Editing a minibinder against ThiS

The target was ThiS from Bacteroidota, a small sulfur carrier protein of thiamine biosynthesis.

Target sequence: MLITVNSNKKEIEANSCLADVINNSVITGERGFAVAVNNKVIPKTNWEQYILNENDNILIIKASQGG

Its site combined a patch of mostly nonpolar strand residues with neighbouring loops, a helical lysine and the C-terminal tail, which ends in two glycines. The binder was a 94-residue miniprotein.

Starting sequence: DIKVFNLRFEVKNGILRIRVYRSEDNVLLSSVVINLKDDDAVRNALKNVLRDVLGIKDEEYIDSQVQLILLAILFLAEDFGDGHFTFEKEIKAQ

Predicted structure:
Amino acid sequence: MLITVNSNKKEIEANSCLADVINNSVITGERGFAVAVNNKVIPKTNWEQYILNENDNILIIKASQGG
Amino acid sequence: DIKVFNLRFEVKNGILRIRVYRSEDNVLLSSVVINLKDDDAVRNALKNVLRDVLGIKDEEYIDSQVQLILLAILFLAEDFGDGHFTFEKEIKAQ
Repeated sequence: MLITVNSNKKEIEANSCLADVINNSVITGERGFAVAVNNKVIPKTNWEQYILNENDNILIIKASQGG
Repeated sequence: DIKVFNLRFEVKNGILRIRVYRSEDNVLLSSVVINLKDDDAVRNALKNVLRDVLGIKDEEYIDSQVQLILLAILFLAEDFGDGHFTFEKEIKAQ
């Protein structure tokens, strides 16, 4: 099925969860990220249970320490 | 006609700084400083940036983006113990 991650289209297996997509997109650790699906921020505790649908738009916001 | 903007958010000691850049050439269009403790002031400042600086007319979209930004700040703050972090968000406007 096709989804969008930060404006890039990505093909994933059906019934994939949000955590699987984030883990493939994050280089080191899971700290310093906020994730939204279709403009709704999903708490980190829900990433493993959030099942993605066709054409979901995922926004990964990476924060940096400091200015 | 779609315009693309990059908003840079810096949070330090409960103060939010917003810098707005035109993505095409990275020209700084606006810089705003807001105290995060004043919820109404923060929401209004974010709305005014989206409406007046970016020129967005869709009030439902503006409200959704304000909520998204505030929740992102809230969850990101949990990851930075000294309360000092930055993030960017791209926004498309008509």

The binder's second helix lay across target G32, A34, N39, V41 and P43, while the following loop and fourth strand ran alongside target I61 to G67. All structures and binding outcomes here were computed, and none was measured. Each mutant was made from the best design so far, called the template.

When it came to F85H, predicted binding got far worse. Binder F85, in the fourth strand, had rested against target A63, and with histidine there the binder could not be placed reliably. The more polar ring may have disturbed that contact or the strand's seating in the binder's own fold.

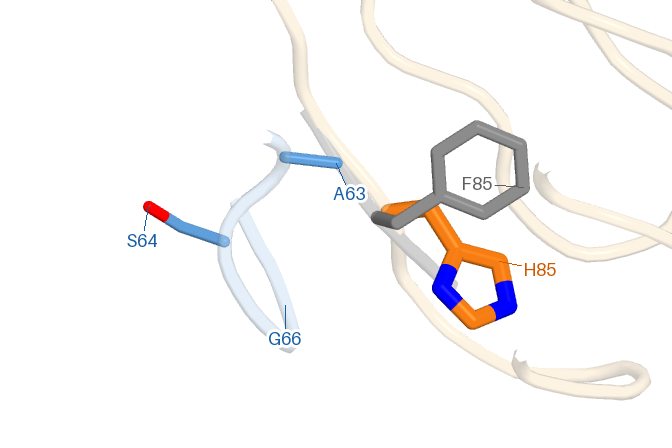
F85H laid onto the template's pose near target A63, S64 and G66, with the old side chain gray, the new one orange and target residues blue. Dashes in these pictures mark polar contacts in a single prediction; the discussion ignores those that don't recur across predictions.

Applied to the template, K89R favored binding in the model and was kept. Further along the same strand, the lysine had only grazed target L59. Arginine lay against both L59 and I61, and binder L68 also gained contact with L59. Its longer reach and flat guanidinium group probably covered this nonpolar patch better.

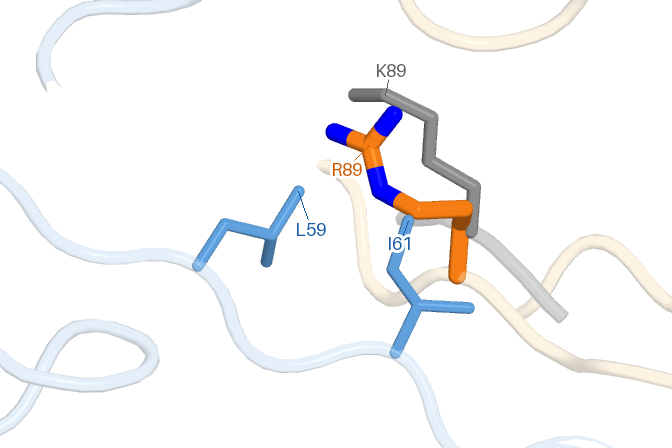
K89R with target L59 and I61.

On this prediction, H84Q would make binding weaker. Glutamine preserved the main-chain pairing and contact with target G66 but lost the histidine's hydrogen bonds to target Q65 and G67, along with its packing against G67. Binder T86 also lost a hydrogen bond to G66. The ring seemed to help hold the target's tail in place.

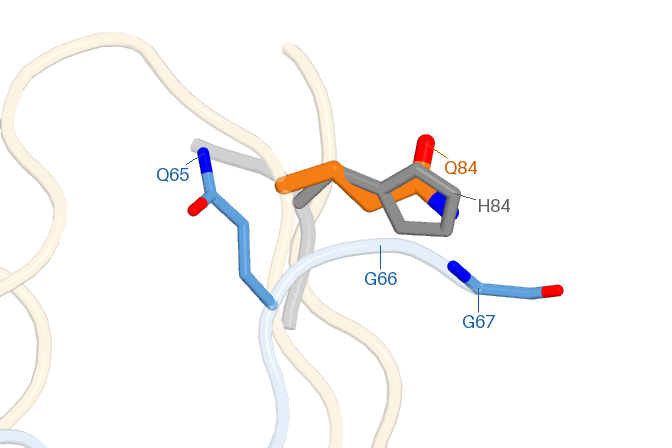
H84Q with target Q65, G66 and G67.

The model suggested that Y61F, F80L and H84P together hindered recognition of the target. Binder position 61, in the second helix, made no lasting contact either way. In the loop, L80 gave up target A63 and S64 and touched R31 instead, while P84 held only target G66. Both edits plausibly loosened the grip on the tail, though their effects could not be separated.

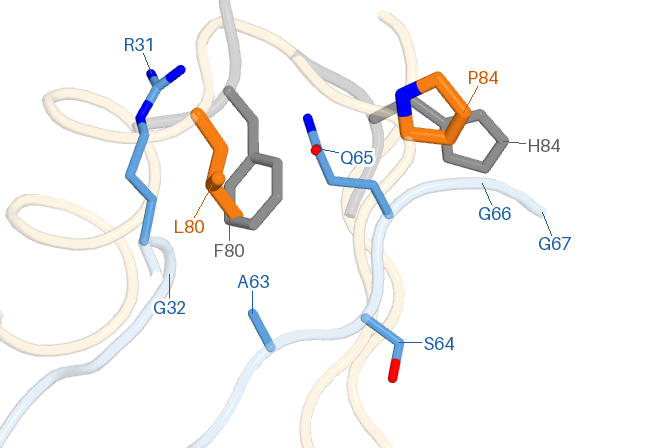
F80L and H84P with target R31, G32 and A63 through G67.

With D79W, predicted binding got much worse. The aspartate, at the end of the binder's second helix, had formed a salt bridge with target K44 and a hydrogen bond to the G32 backbone. Tryptophan touched both residues and found a hydrogen bond to the target F33 backbone, but could not pair with the lysine's charge. Added bulk was apparently a poor substitute for the carboxylate.

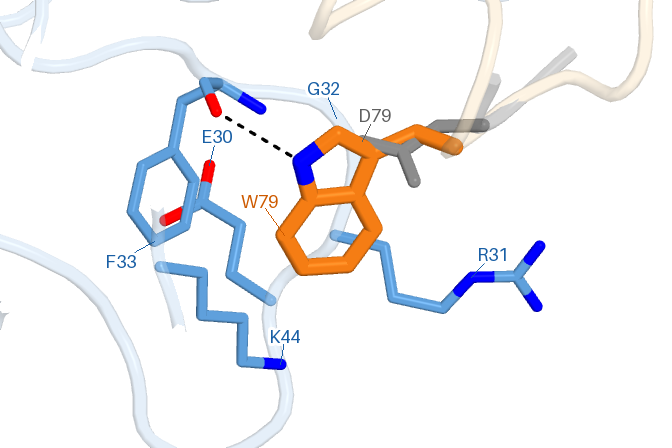
D79W with target E30 through F33 and K44.

Introduced into the template, F87L disfavored binding in the calculation. Leucine still met target I61 and A63 from the fourth strand, but binder D79 lost its packing against target R31, and binder H84 against G67. The larger aromatic ring may have set the binder at a better angle for those outlying contacts.

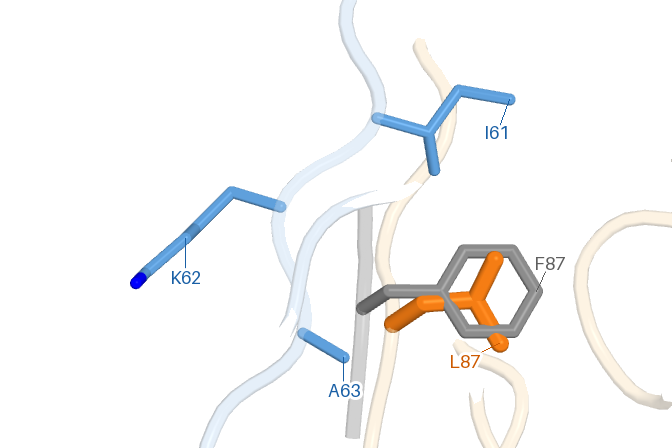
F87L with target I61, K62 and A63.

E88I was predicted to make binding stronger, and it joined K89R in the template. The glutamate had only brushed target I61, and isoleucine had no consistent target contact, so the contacts did not explain the gain. A beta-branched residue might simply have steadied the binder's fourth strand.

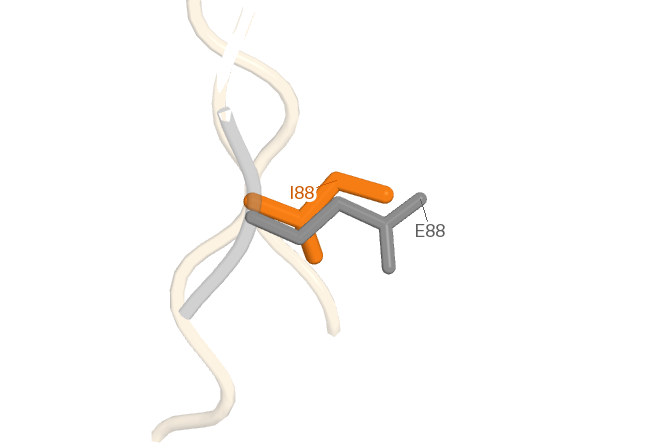
E88I, with no target residue close enough to be drawn.

The model indicated that the reversal R89K hindered recognition. Lysine let go of target I61 and again hardly reached L59, while binder L68 lost target A36. This supported the earlier preference for arginine, which stayed.

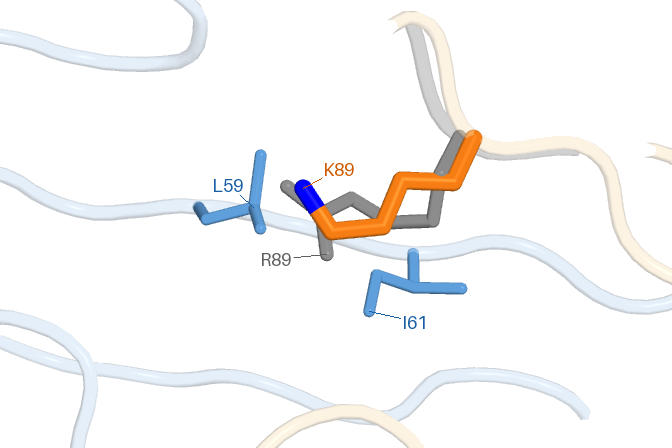
R89K with target L59 and I61.

As for L68E, L76K and T86Q together, computed binding got far worse, and no credible arrangement of the complex emerged. Binder L68 had covered target A36, N39 and L59, L76 had sat against target G32, F33, A34 and A63, and T86 had paired with the tail's backbone. Putting charges on two largely nonpolar patches was a likely cause, but none of these edits was tested alone.

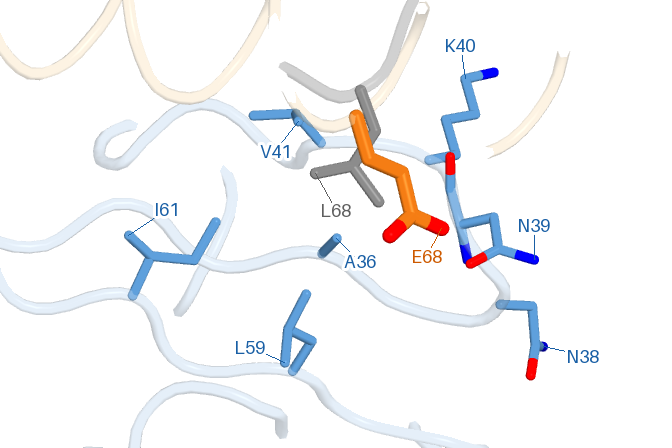
L68E laid onto the template's pose near target A36, N39, V41, L59 and I61.

Applied to the template, A72I was about neutral for predicted binding and was not kept. The larger helix residue turned glancing contacts with target A34 and I61 into real packing. However, binder L68 lost target A36 and L59, and binder R89 lost I61, so the gain seemed to come at its neighbours' expense.

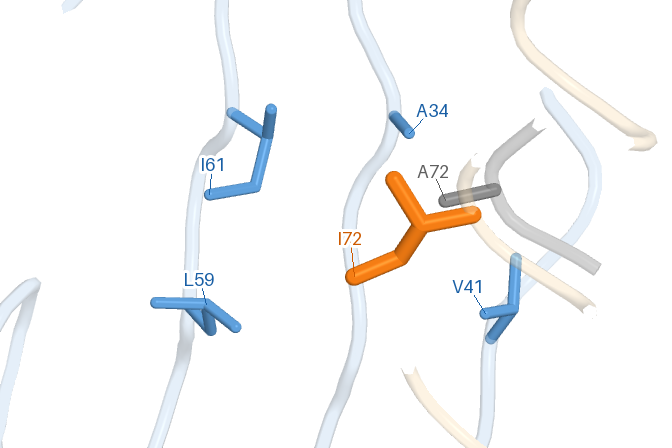
A72I with target A34, V41, L59 and I61.

On this prediction, S64T, G81K and I88L together would make binding stronger, and all three entered the template. In the binder's helix, T64 settled against target N39, which serine had scarcely reached. Binder positions 81 and 88 had no persistent target contact before or after. Threonine's extra methyl group offered a visible explanation, but changes within the binder's loop or strand could have mattered as much.

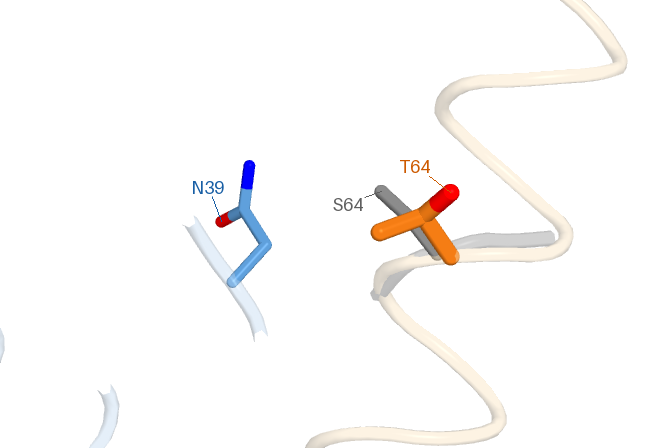
Binder S64T with target N39.

The model suggested that combining F80L, H84P and T86S impaired recognition. Binder L80 again lost target A63 and S64, and P84 again held only G66. Binder S86 kept its main-chain pairing with target S64 but lost its bonds to G66, and binder K81 came near the like-charged target R31. A looser tail and some repulsion probably contributed, in unknown shares.

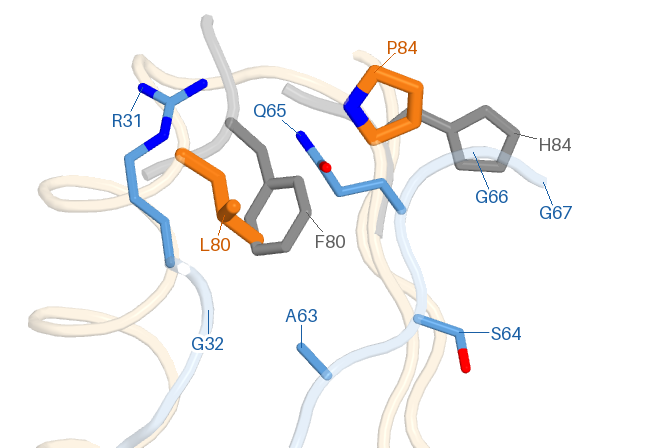
F80L and H84P with target R31, G32 and A63 through G67.

When it came to F80Y, predicted binding got worse. Tyrosine retained the ring's contacts with target G32, A63, S64 and Q65 and even added a hydrogen bond to the A63 backbone, so the contacts did not account for the loss. Stripping water from the hydroxyl may have cost more than the new bond returned.

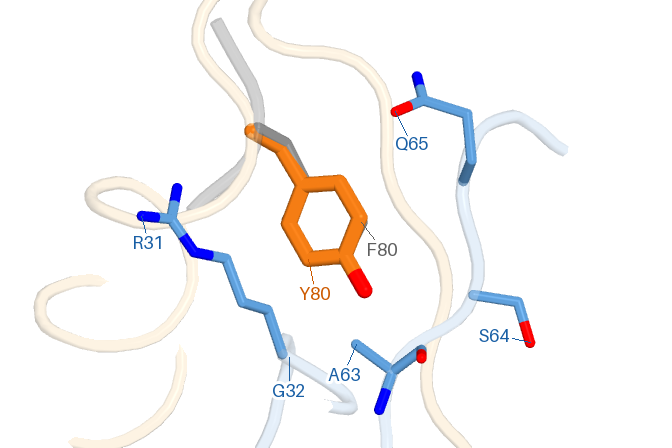
F80Y with target R31, G32, A63, S64 and Q65.

In the template, L68I was roughly neutral for modelled binding, and leucine was retained. Isoleucine kept target N39 but traded A36 and L59 for V41, and binder Q65 lost its hydrogen bond to N39. This part of the helix appeared to tolerate a different nonpolar shape of the same size.

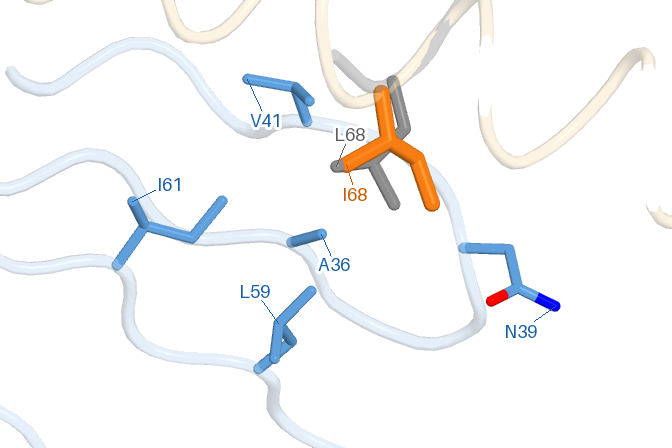
L68I with target A36, N39, V41, L59 and I61.

F80W was predicted to make binding far weaker. Tryptophan kept target G32, S64 and Q65 but, like leucine, lost A63 and picked up R31. The indole was probably too large to sit where the phenyl ring had. Taken with tyrosine, this suggested a space selective for both shape and polarity.

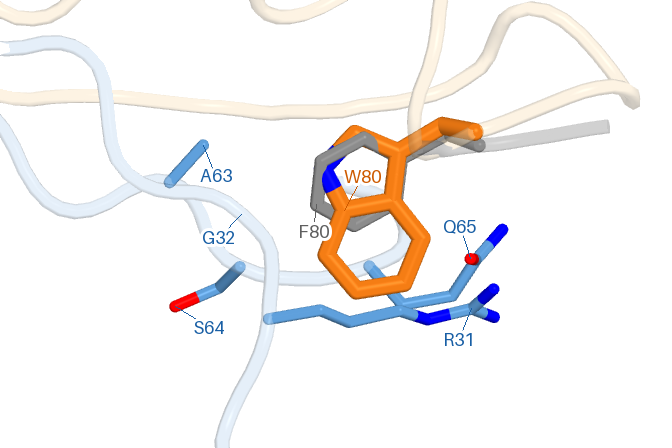
F80W with target R31, G32, A63, S64 and Q65.

According to the model, binder edits Q65Y, F75I and F87W together greatly hindered recognition, and the binder docked differently. Its Y65 lay against target L59, where glutamine had bonded to N39. Binder I75 lost the phenylalanine's hold on target V41 and P43, and W87 no longer engaged I61 or A63. With the whole pose shifted, no single edit could be blamed.

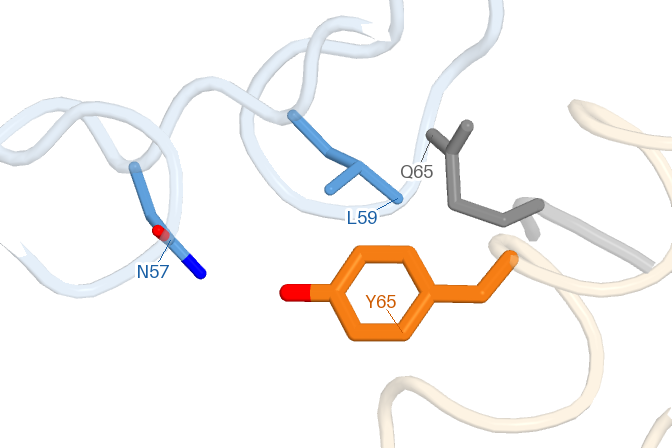
Binder Q65Y near target N57 and L59, with the old binder laid onto the new pose.

With R8V, F80Y and F87A, computed binding got far worse. In the binder's first strand, valine lost the arginine's hydrogen bond to the target G67 backbone. Binder Y80 made the same contacts as it had alone, while A87 only skimmed target I61 through A63. The drop exceeded that for F80Y alone, suggesting a further cost from removing the ring at 87, the arginine, or both.

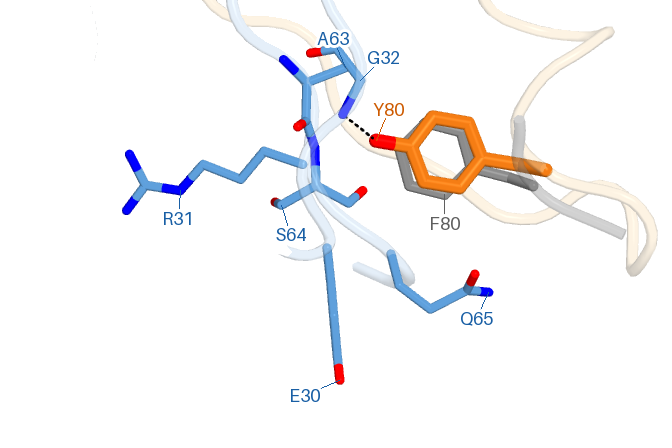
F80Y with target E30 through G32 and A63 through Q65.

Applied to the template, R8K, L76D and R89H strongly disfavored predicted binding, leaving no dependable pose. The original residues had held the target at G67, at the patch around A34 and A63, and at L59 and I61, respectively. Burying a carboxylate at binder position 76 was a plausible cause, echoing the mutant with lysine there, but both mutants carried other edits.

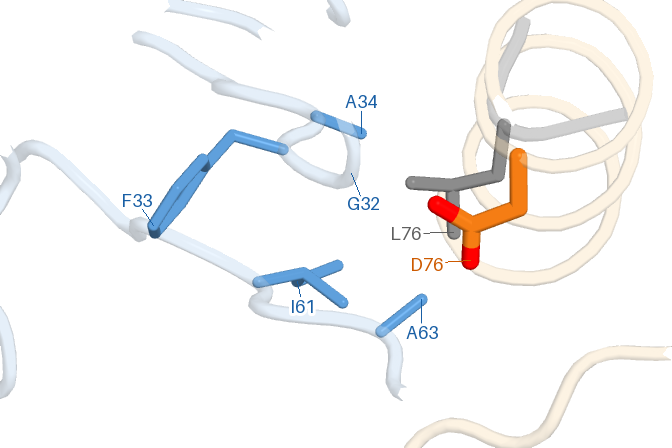
L76D laid onto the template's pose near target G32, F33, A34, I61 and A63.

The best design was therefore the template carrying S64T, G81K, E88L and K89R relative to the start. Its predicted binding was far better than the starting design's, and its interface was modelled with confidence.

Final sequence: DIKVFNLRFEVKNGILRIRVYRSEDNVLLSSVVINLKDDDAVRNALKNVLRDVLGIKDEEYIDTQVQLILLAILFLAEDFKDGHFTFLREIKAQ

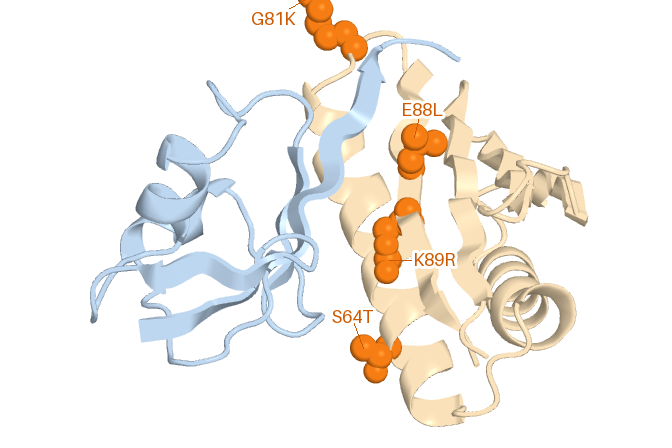
The whole final complex, with the target pale blue, the binder pale orange and side chains that differ from the start as orange spheres.

Overall, the predictions favored a binder that covered the nonpolar face of ThiS with a helix and paired a strand with its tail. On the helix, that meant leucine or isoleucine at 68, nonpolar L71 and F75 over target V41, L76 against target A34 and A63, and an aspartate at 79 facing target K44. Phenylalanine was preferred at binder positions 80 and 87, both touching target A63. Binder H84 and T86 held the tail, with R8 reaching its tip, and arginine at 89 covered target L59 and I61. The favored design also had an aliphatic residue at 88, along with T64 and K81, whose separate contributions remained unknown.

The predictions argued against histidine at binder position 85, a smaller residue at 87, a larger or more polar ring at 80, and the replacements tried for D79 and H84. They also disfavored charges at 68 and 76, although that evidence came only from combined edits.